User: The target is a response regulator receiver domain-containing protein from Bacteroidota.

Target sequence: MTNKIEKLKCILLIDDDEATNFYHQMILEDEGIDMHIQSARSAKEGLDFLLSKGDFVGYPLPGIIFLDINMPGMNGWDFLEEYNELSKDIHERSVVTILTTSDNPDDKERAAKIPIVKEFVHKPLTPEAFWKVAKENFVVN

Starting minibinder: RARFYFERFARQYPRRNGPEAARARDDADLRRYRRRIAADYRAAVLRLHRSGLISRRLFRRMLREVQ

Folding the sequences together gives this model.
Amino acid sequence: MTNKIEKLKCILLIDDDEATNFYHQMILEDEGIDMHIQSARSAKEGLDFLLSKGDFVGYPLPGIIFLDINMPGMNGWDFLEEYNELSKDIHERSVVTILTTSDNPDDKERAAKIPIVKEFVHKPLTPEAFWKVAKENFVVN
Amino acid sequence: RARFYFERFARQYPRRNGPEAARARDDADLRRYRRRIAADYRAAVLRLHRSGLISRRLFRRMLREVQ
């Protein structure tokens, strides 16, 4: 399969709900993209992947991160704070799309003030929302 | 064709739940593992529907694969 999206080698899905991660991975696979799709069930696991800790050694860094806000413990806002503290080589190579069920308009306003957050999307991830993010931030052939 | 949702779920299952089932010692172990995968798949599909993430039509299609 040919990768239609230049320089995008990995997508990271961060959501504490395994069912949601499974479903979003299916949606992405159905779009015919041929790249690594990584699921993380917590903000901590997502950060461990980005830092290539343990079993995560050898994977390409994600170019797109789909992030749930409402997670127990370390939530999506906490993730973004930690992510921003990573080296420039890591966080400058990725764009973040928030995926959430939140109806709180304050969340959308907060997200709009964070430069690395490129989209704020209500769950579920759709093919249309994915391609919008891809086309706005990468060269799509 | 009709089983592609469940097959995709099952393919990911060892990565999420450990490789222990890939080393089934006998046929009874393998049958128990398959039943566990199917039960977890049904639970995942129910959760997706209950959360409003999938339509009733897709819910029925996904559940049919393990009946």
């Amino acid at each position: 399969m040919t990768n239609k999206i230049e320089k995008l080698k990995c997508i990271l899905l961060i959501d504490d709900d395994e069912a949601t991660n499974f479903y979003h991975q299916m949606i992405l696979e159905d779009e015919g993209i041929d790249m690594h799709i990584q699921s993380a069930r917590s903000a901590k696991e997502g950060l461990d992947f980005l830092l290539s800790k343990g079993d995560f050694v050898g994977y390409p860094l994600p170019g797109i991160i789909f992030l749930d806000i409402n997670m127990p413990g370390m939530n999506g806002w906490d993730f973004l704070e930690e992510y921003n503290e990573l080296s420039k080589d890591i966080h400058e190579r990725s764009v973040v799309t928030i995926l959430t069920t939140s109806d709180n308009p304050d969340d959308k306003e907060r997200a709009a003030k964070i430069p690395i957050v490129k989209e704020f999307v209500h769950k579920p991830l759709t093919p249309e929302a994915f391609w919008k993010v891809a086309k706005e931030n990468f060269v799509v052939n | 064709r009709a089983r592609f949702y469940f097959e995709r779920f099952a393919r990911q299952y060892p990565r999420r739940n450990g490789p222990e089932a890939a080393r089934a010692r006998d046929d009874a172990d393998l049958r128990r593992y398959r039943r566990r995968i199917a039960a977890d798949y049904r639970a995942a599909v129910l959760r997706l529907h209950r959360s409003g993430l999938i339509s009733r039509r897709l819910f029925r299609r996904m559940l049919r694969e393990v009946q």

All structures and binding outcomes here are predicted, and none are measured.

How do F9L, Q12N and R47G rate as a first step?

Model: Very harmful, most likely. In the parent sequence, binder Phe9 rests on target Phe22, Gln12 grazes the surface, and Arg47 forms a salt bridge with target Asp17. The variant cannot be placed reliably, so losing the ring and the charge is only a plausible explanation. The edits are dropped.

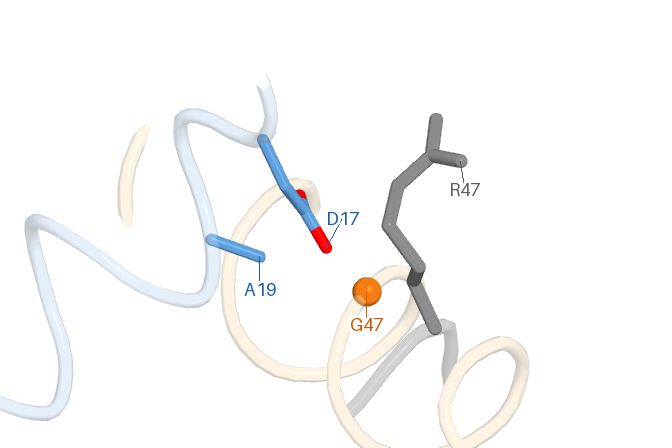
R47G beside target Asp17 and Ala19, with the old side chain gray, the new one orange and target residues blue. These views use one predicted model apiece and draw its polar contacts as dashes; the description keeps to bonds found in a majority of the models.

User: Do R8E, A44V and L48M strengthen or weaken binding?

Model: They are predicted to weaken it, so the parent sequence stays. Binder Arg8 pairs with target Glu29 and Asp30, whereas Glu8 puts a negative charge beside Glu29, probably repelling it. Binder Val44 and Met48 touch more of the target, but the pose shifts and binder Leu53 leaves target Thr20 and Lys123.

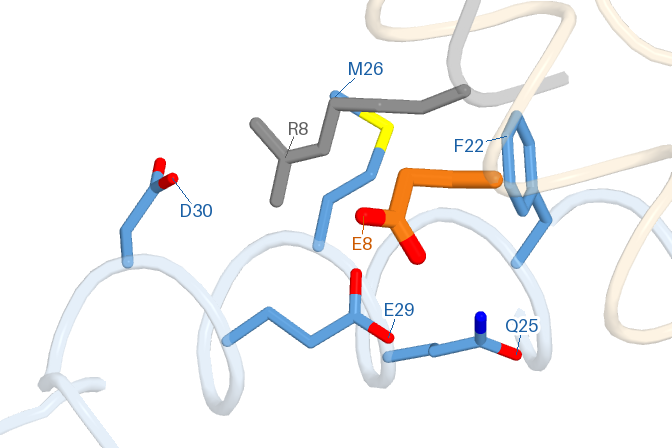
R8E near target Met26, Glu29 and Asp30.

User: Does the Y5I, F9M, R16M variant gain or lose affinity?

Model: It loses much of its predicted affinity and is discarded. Binder Tyr5 and Phe9 lie against target Met26 and Phe22 respectively, while binder Arg16 hardly makes contact. No dependable pose emerges for the variant, but removing both rings may undo that hydrophobic packing.

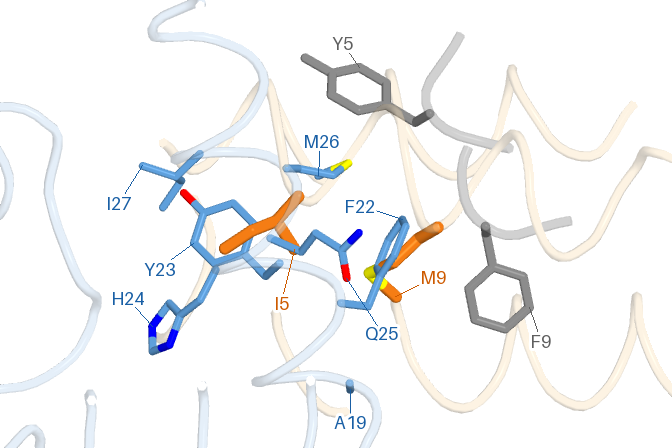
Y5I and F9M overlaid on the parent sequence's pose, near target Phe22 and Met26.

User: Would Q12F with P19R be a step backward?

Model: No, a predicted step forward, and this becomes the parent sequence. Where binder Gln12 only brushes the surface, Phe12 packs against target Glu18, Asn21, Phe22 and Gln25. Binder position 19 has no lasting contact either way, so the broad ring is the likelier contributor, though it is not tested alone.

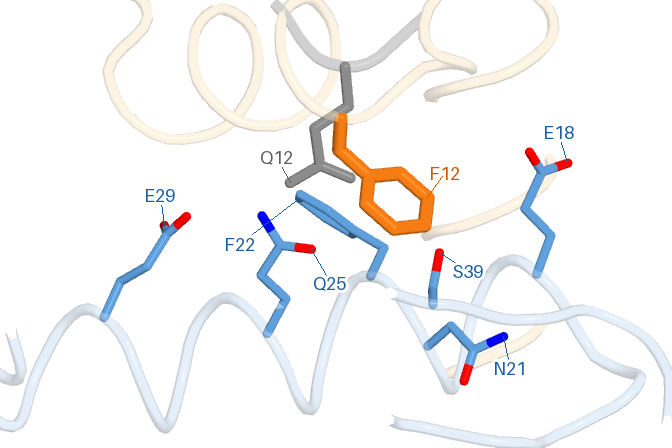
Q12F among target Glu18, Asn21, Phe22 and Gln25.

User: Is the R15K, L48A, L53V variant worse than the parent sequence?

Model: Yes, far worse in the prediction, and it is set aside. Binder Leu48 covers target Ala19 and Tyr23, and binder Leu53 meets target Thr20, Lys123 and Pro124; binder Arg15 has no steady partner. Shorter side chains may fail to reach these patches, though there is no reliable pose to confirm it.

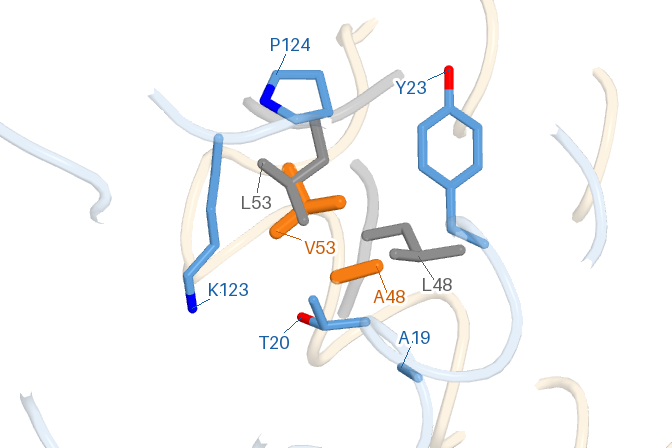
L53V and L48A near target Ala19, Thr20, Tyr23, Lys123 and Pro124.

User: How do G18P and D40S rate?

Model: Neutral, most likely, so the parent sequence stands. Neither position holds a contact before or after. Binder Arg16 gains a backbone hydrogen bond to target Arg41 and a salt bridge with target Glu45, without evident benefit.

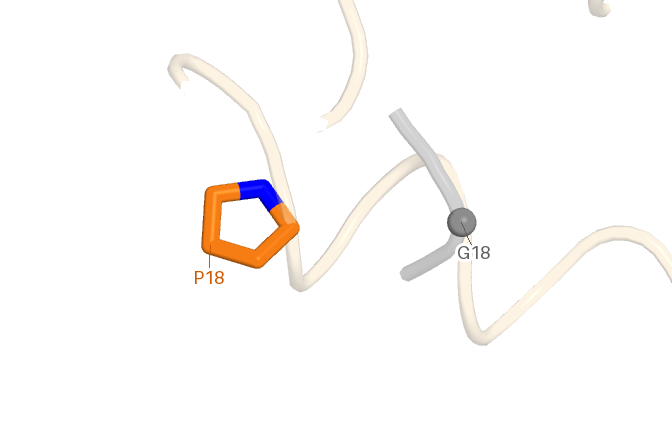
G18P with the old binder overlaid on the new pose and no target residue close enough to draw.

User: Do F12M and L48Q strengthen or weaken binding?

Model: They are predicted to weaken it and are not kept. Binder Met12 merely skims target Gln25 and Ser39, giving up the ring's packing. Binder Gln48 hydrogen-bonds to the backbone of target Ala19, but its polar amide may suit that hydrophobic patch less than leucine does. The pose also shifts.

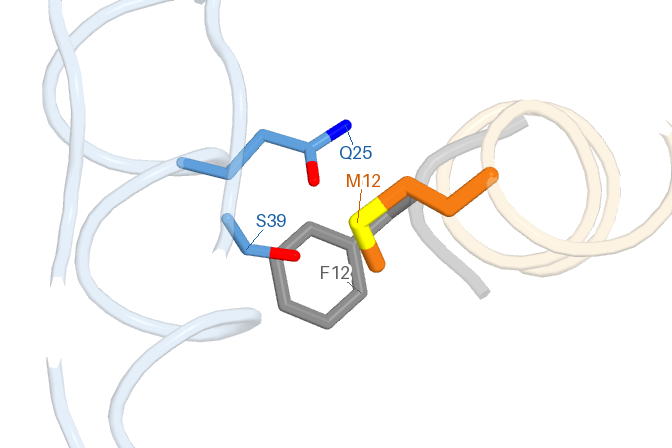
F12M near target Gln25 and Ser39, with the old binder overlaid on the new pose.

User: Does the R16A, G18P, L53W variant gain or lose affinity?

Model: It gains predicted affinity and becomes the parent sequence. Binder Trp53 keeps leucine's partners and adds packing and a backbone hydrogen bond with target Tyr23. Binder Ala16 removes a positive charge near target Arg41, and binder Pro18 now touches target Asp55. Wider coverage and less repulsion may both help.

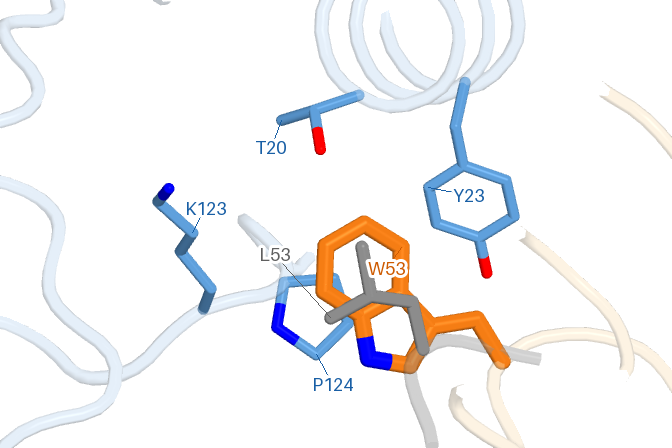
L53W against target Thr20, Tyr23, Lys123 and Pro124.

User: Would A16N, P18M and R47Y be a step backward?

Model: Yes, modelled binding worsens, so they are dropped. Binder Tyr47 touches target Asp17 and Ala19 but cannot replace arginine's salt bridge. Binder Asn16 and Met18 find no steady partners, and binder Phe12 loses target Glu18, Asn21 and Phe22. Any of these losses could matter.

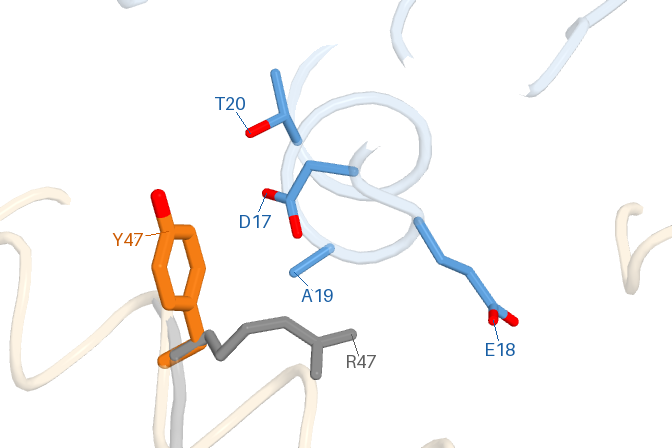
R47Y beside target Asp17 and Ala19.

User: Is the F4Y, D29G, R36E variant worse than the parent sequence?

Model: No, their predicted binding is comparable, and the parent sequence stays. None of the original side chains engages the target steadily, and of the new ones only Tyr4 grazes target Asp30. Binder Arg15 picks up target His36, to little apparent effect.

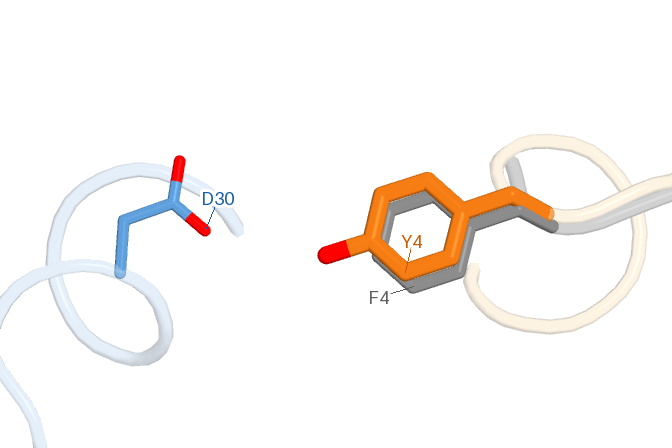
F4Y near target Asp30.

User: How do A16Y and W53Y rate?

Model: Neutral, most likely, and they are not carried forward. Binder Tyr53 keeps all of tryptophan's contacts, suggesting that either ring fits. Binder Tyr16 gains packing on target Glu18 as binder Phe9, Phe12 and Tyr13 lose it, perhaps an even trade.

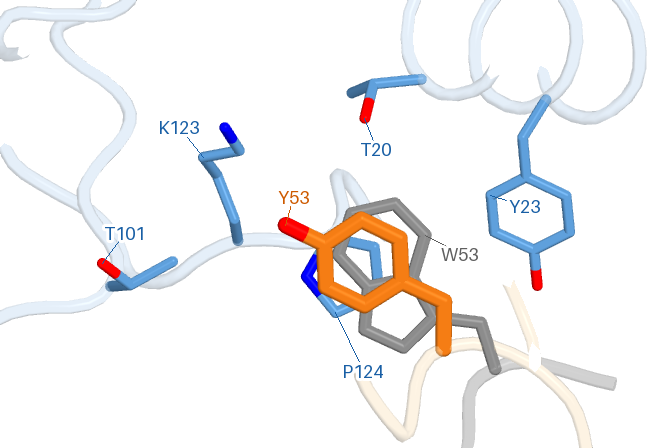
W53Y among target Thr20, Tyr23, Lys123 and Pro124.

User: Do F9M and W53V strengthen or weaken binding?

Model: They are predicted to weaken it greatly and are discarded. They remove the binder's Phe9 ring from target Glu18 and Phe22, and its Trp53 ring from the patch around target Tyr23. Lost packing is a reasonable guess, but the variant has no trustworthy pose.

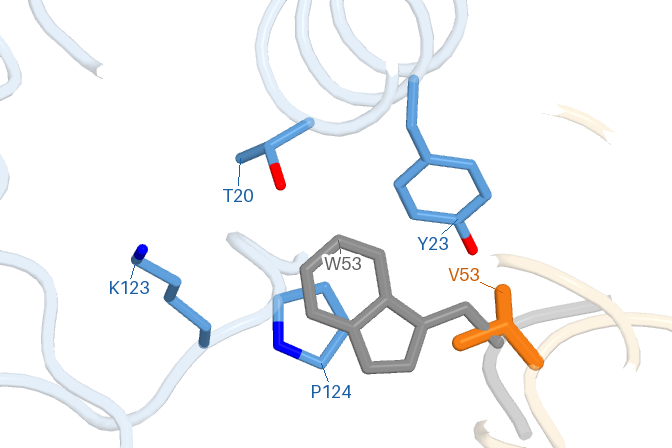
W53V overlaid on the parent sequence's pose, near target Thr20, Tyr23, Lys123 and Pro124.

User: Does the F9L, N17R variant gain or lose affinity?

Model: Its predicted affinity falls sharply, so the parent sequence stands. Binder Leu9 keeps target Phe22 but loses Glu18. Binder Asn17 hydrogen-bonds to target Glu18 and Arg41, whereas Arg17 forms a salt bridge with the former and brings like charge near the latter. Repulsion, the missing ring or both may be responsible.

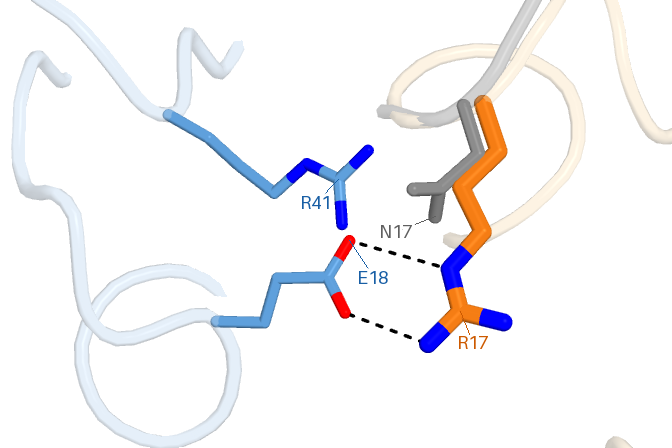
N17R near target Glu18 and Arg41.

User: Would F4Y, A22R and D40S be a step backward?

Model: No, a predicted step forward, giving a new parent sequence. Unlike alanine, binder Arg22 reaches target Asp55 and forms a salt bridge. Binder Ser40 removes a negative charge near target Glu18, and binder Tyr4 skims target Asp30. F4Y and D40S each appear in earlier neutral steps, which hints at A22R, but D40S may matter more in this background.

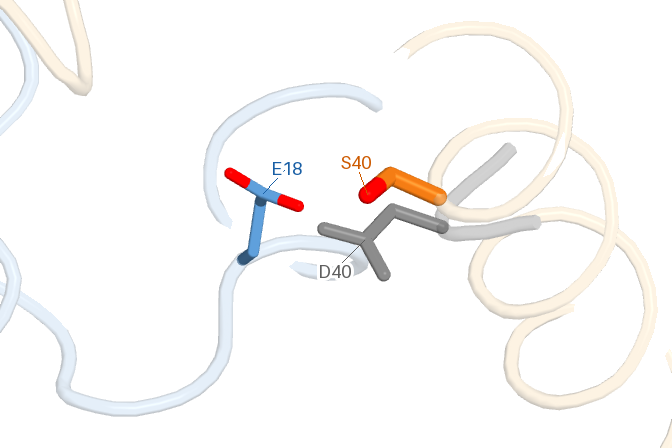
D40S beside target Glu18.

User: Is the R15M, R22N, L48W variant worse than the parent sequence?

Model: Yes, it is predicted to be worse and is not kept. Binder Met15 loses arginine's hydrogen bonds with target His36 and Gln38, and binder Asn22 loses the salt bridge to target Asp55. Binder Trp48 adds contact with target Phe22, but its bulk either fails to compensate or may itself interfere.

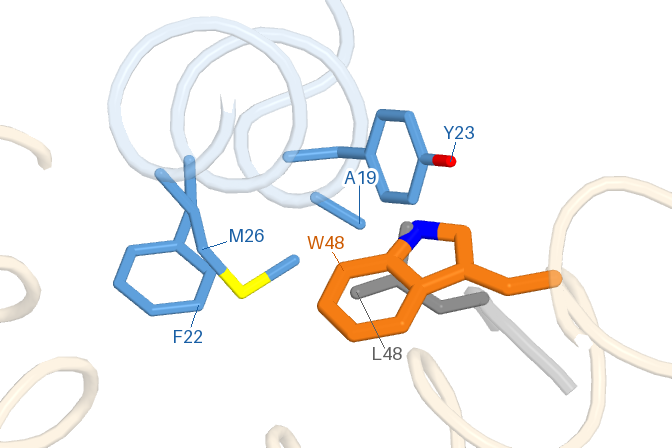
L48W near target Ala19, Phe22, Tyr23 and Met26.

User: How do P18K and W53I rate?

Model: Very harmful, most likely, so both are dropped. Binder Ile53 retains packing on target Tyr23 and Pro124 but loses Thr20, Lys123 and the backbone hydrogen bond. Binder Lys18 keeps target Asp55 but loses Phe56. Isoleucine probably cannot span the patch as a ring does, though both edits may contribute.

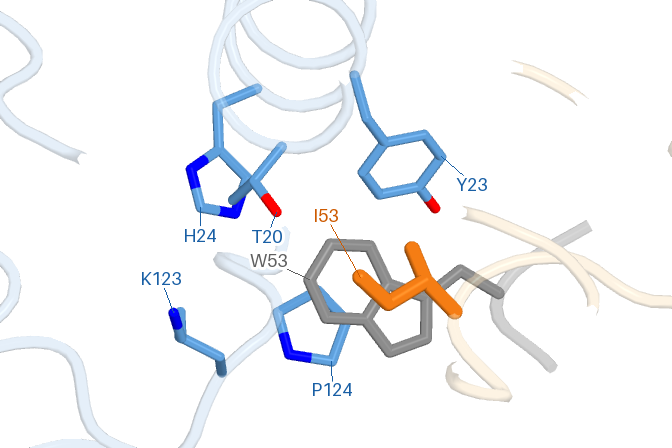
W53I near target Thr20, Tyr23, Lys123 and Pro124.

User: Which design comes out best?

Model: The one carrying F4Y, Q12F, R16A, G18P, P19R, A22R, D40S and L53W. It is predicted to bind far better than the start, with a confidently modelled interface.

Final sequence: RARYYFERFARFYPRANPREARRARDDADLRRYRRRIAASYRAAVLRLHRSGWISRRLFRRMLREVQ

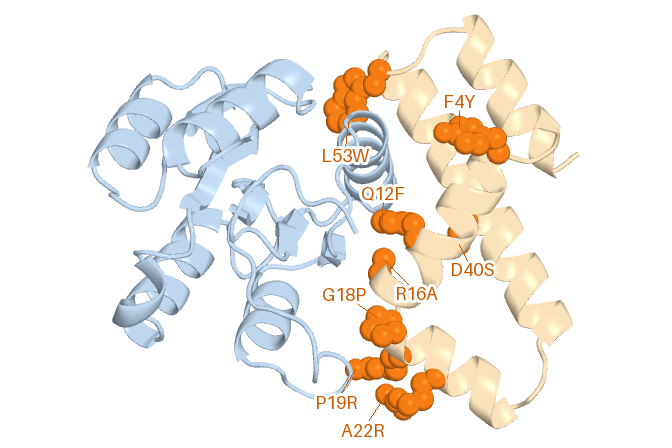
The final complex, with the target pale blue, the binder pale orange and side chains that differ from the start as orange spheres.

User: What does this target want from a binder?

Model: The predictions favor hydrophobic coverage of the target helix bearing Ala19, Phe22, Tyr23 and Met26. On the binder, that means aromatic rings at 5, 9 and 12, leucine at 48, and tryptophan or tyrosine at 53, which also reaches target Lys123 and Pro124.

Around that core, they favor complementary charges: binder Arg8 with target Glu29 and Asp30, binder Arg47 with target Asp17, and binder Arg22 with target Asp55. Binder Arg15 and Asn17 supply hydrogen bonds.

They disfavor replacing binder Phe9 or Leu48, putting valine or isoleucine at 53, and placing like charges near target Glu18, Glu29 or Arg41. Because every step combines edits, each preference remains an inference.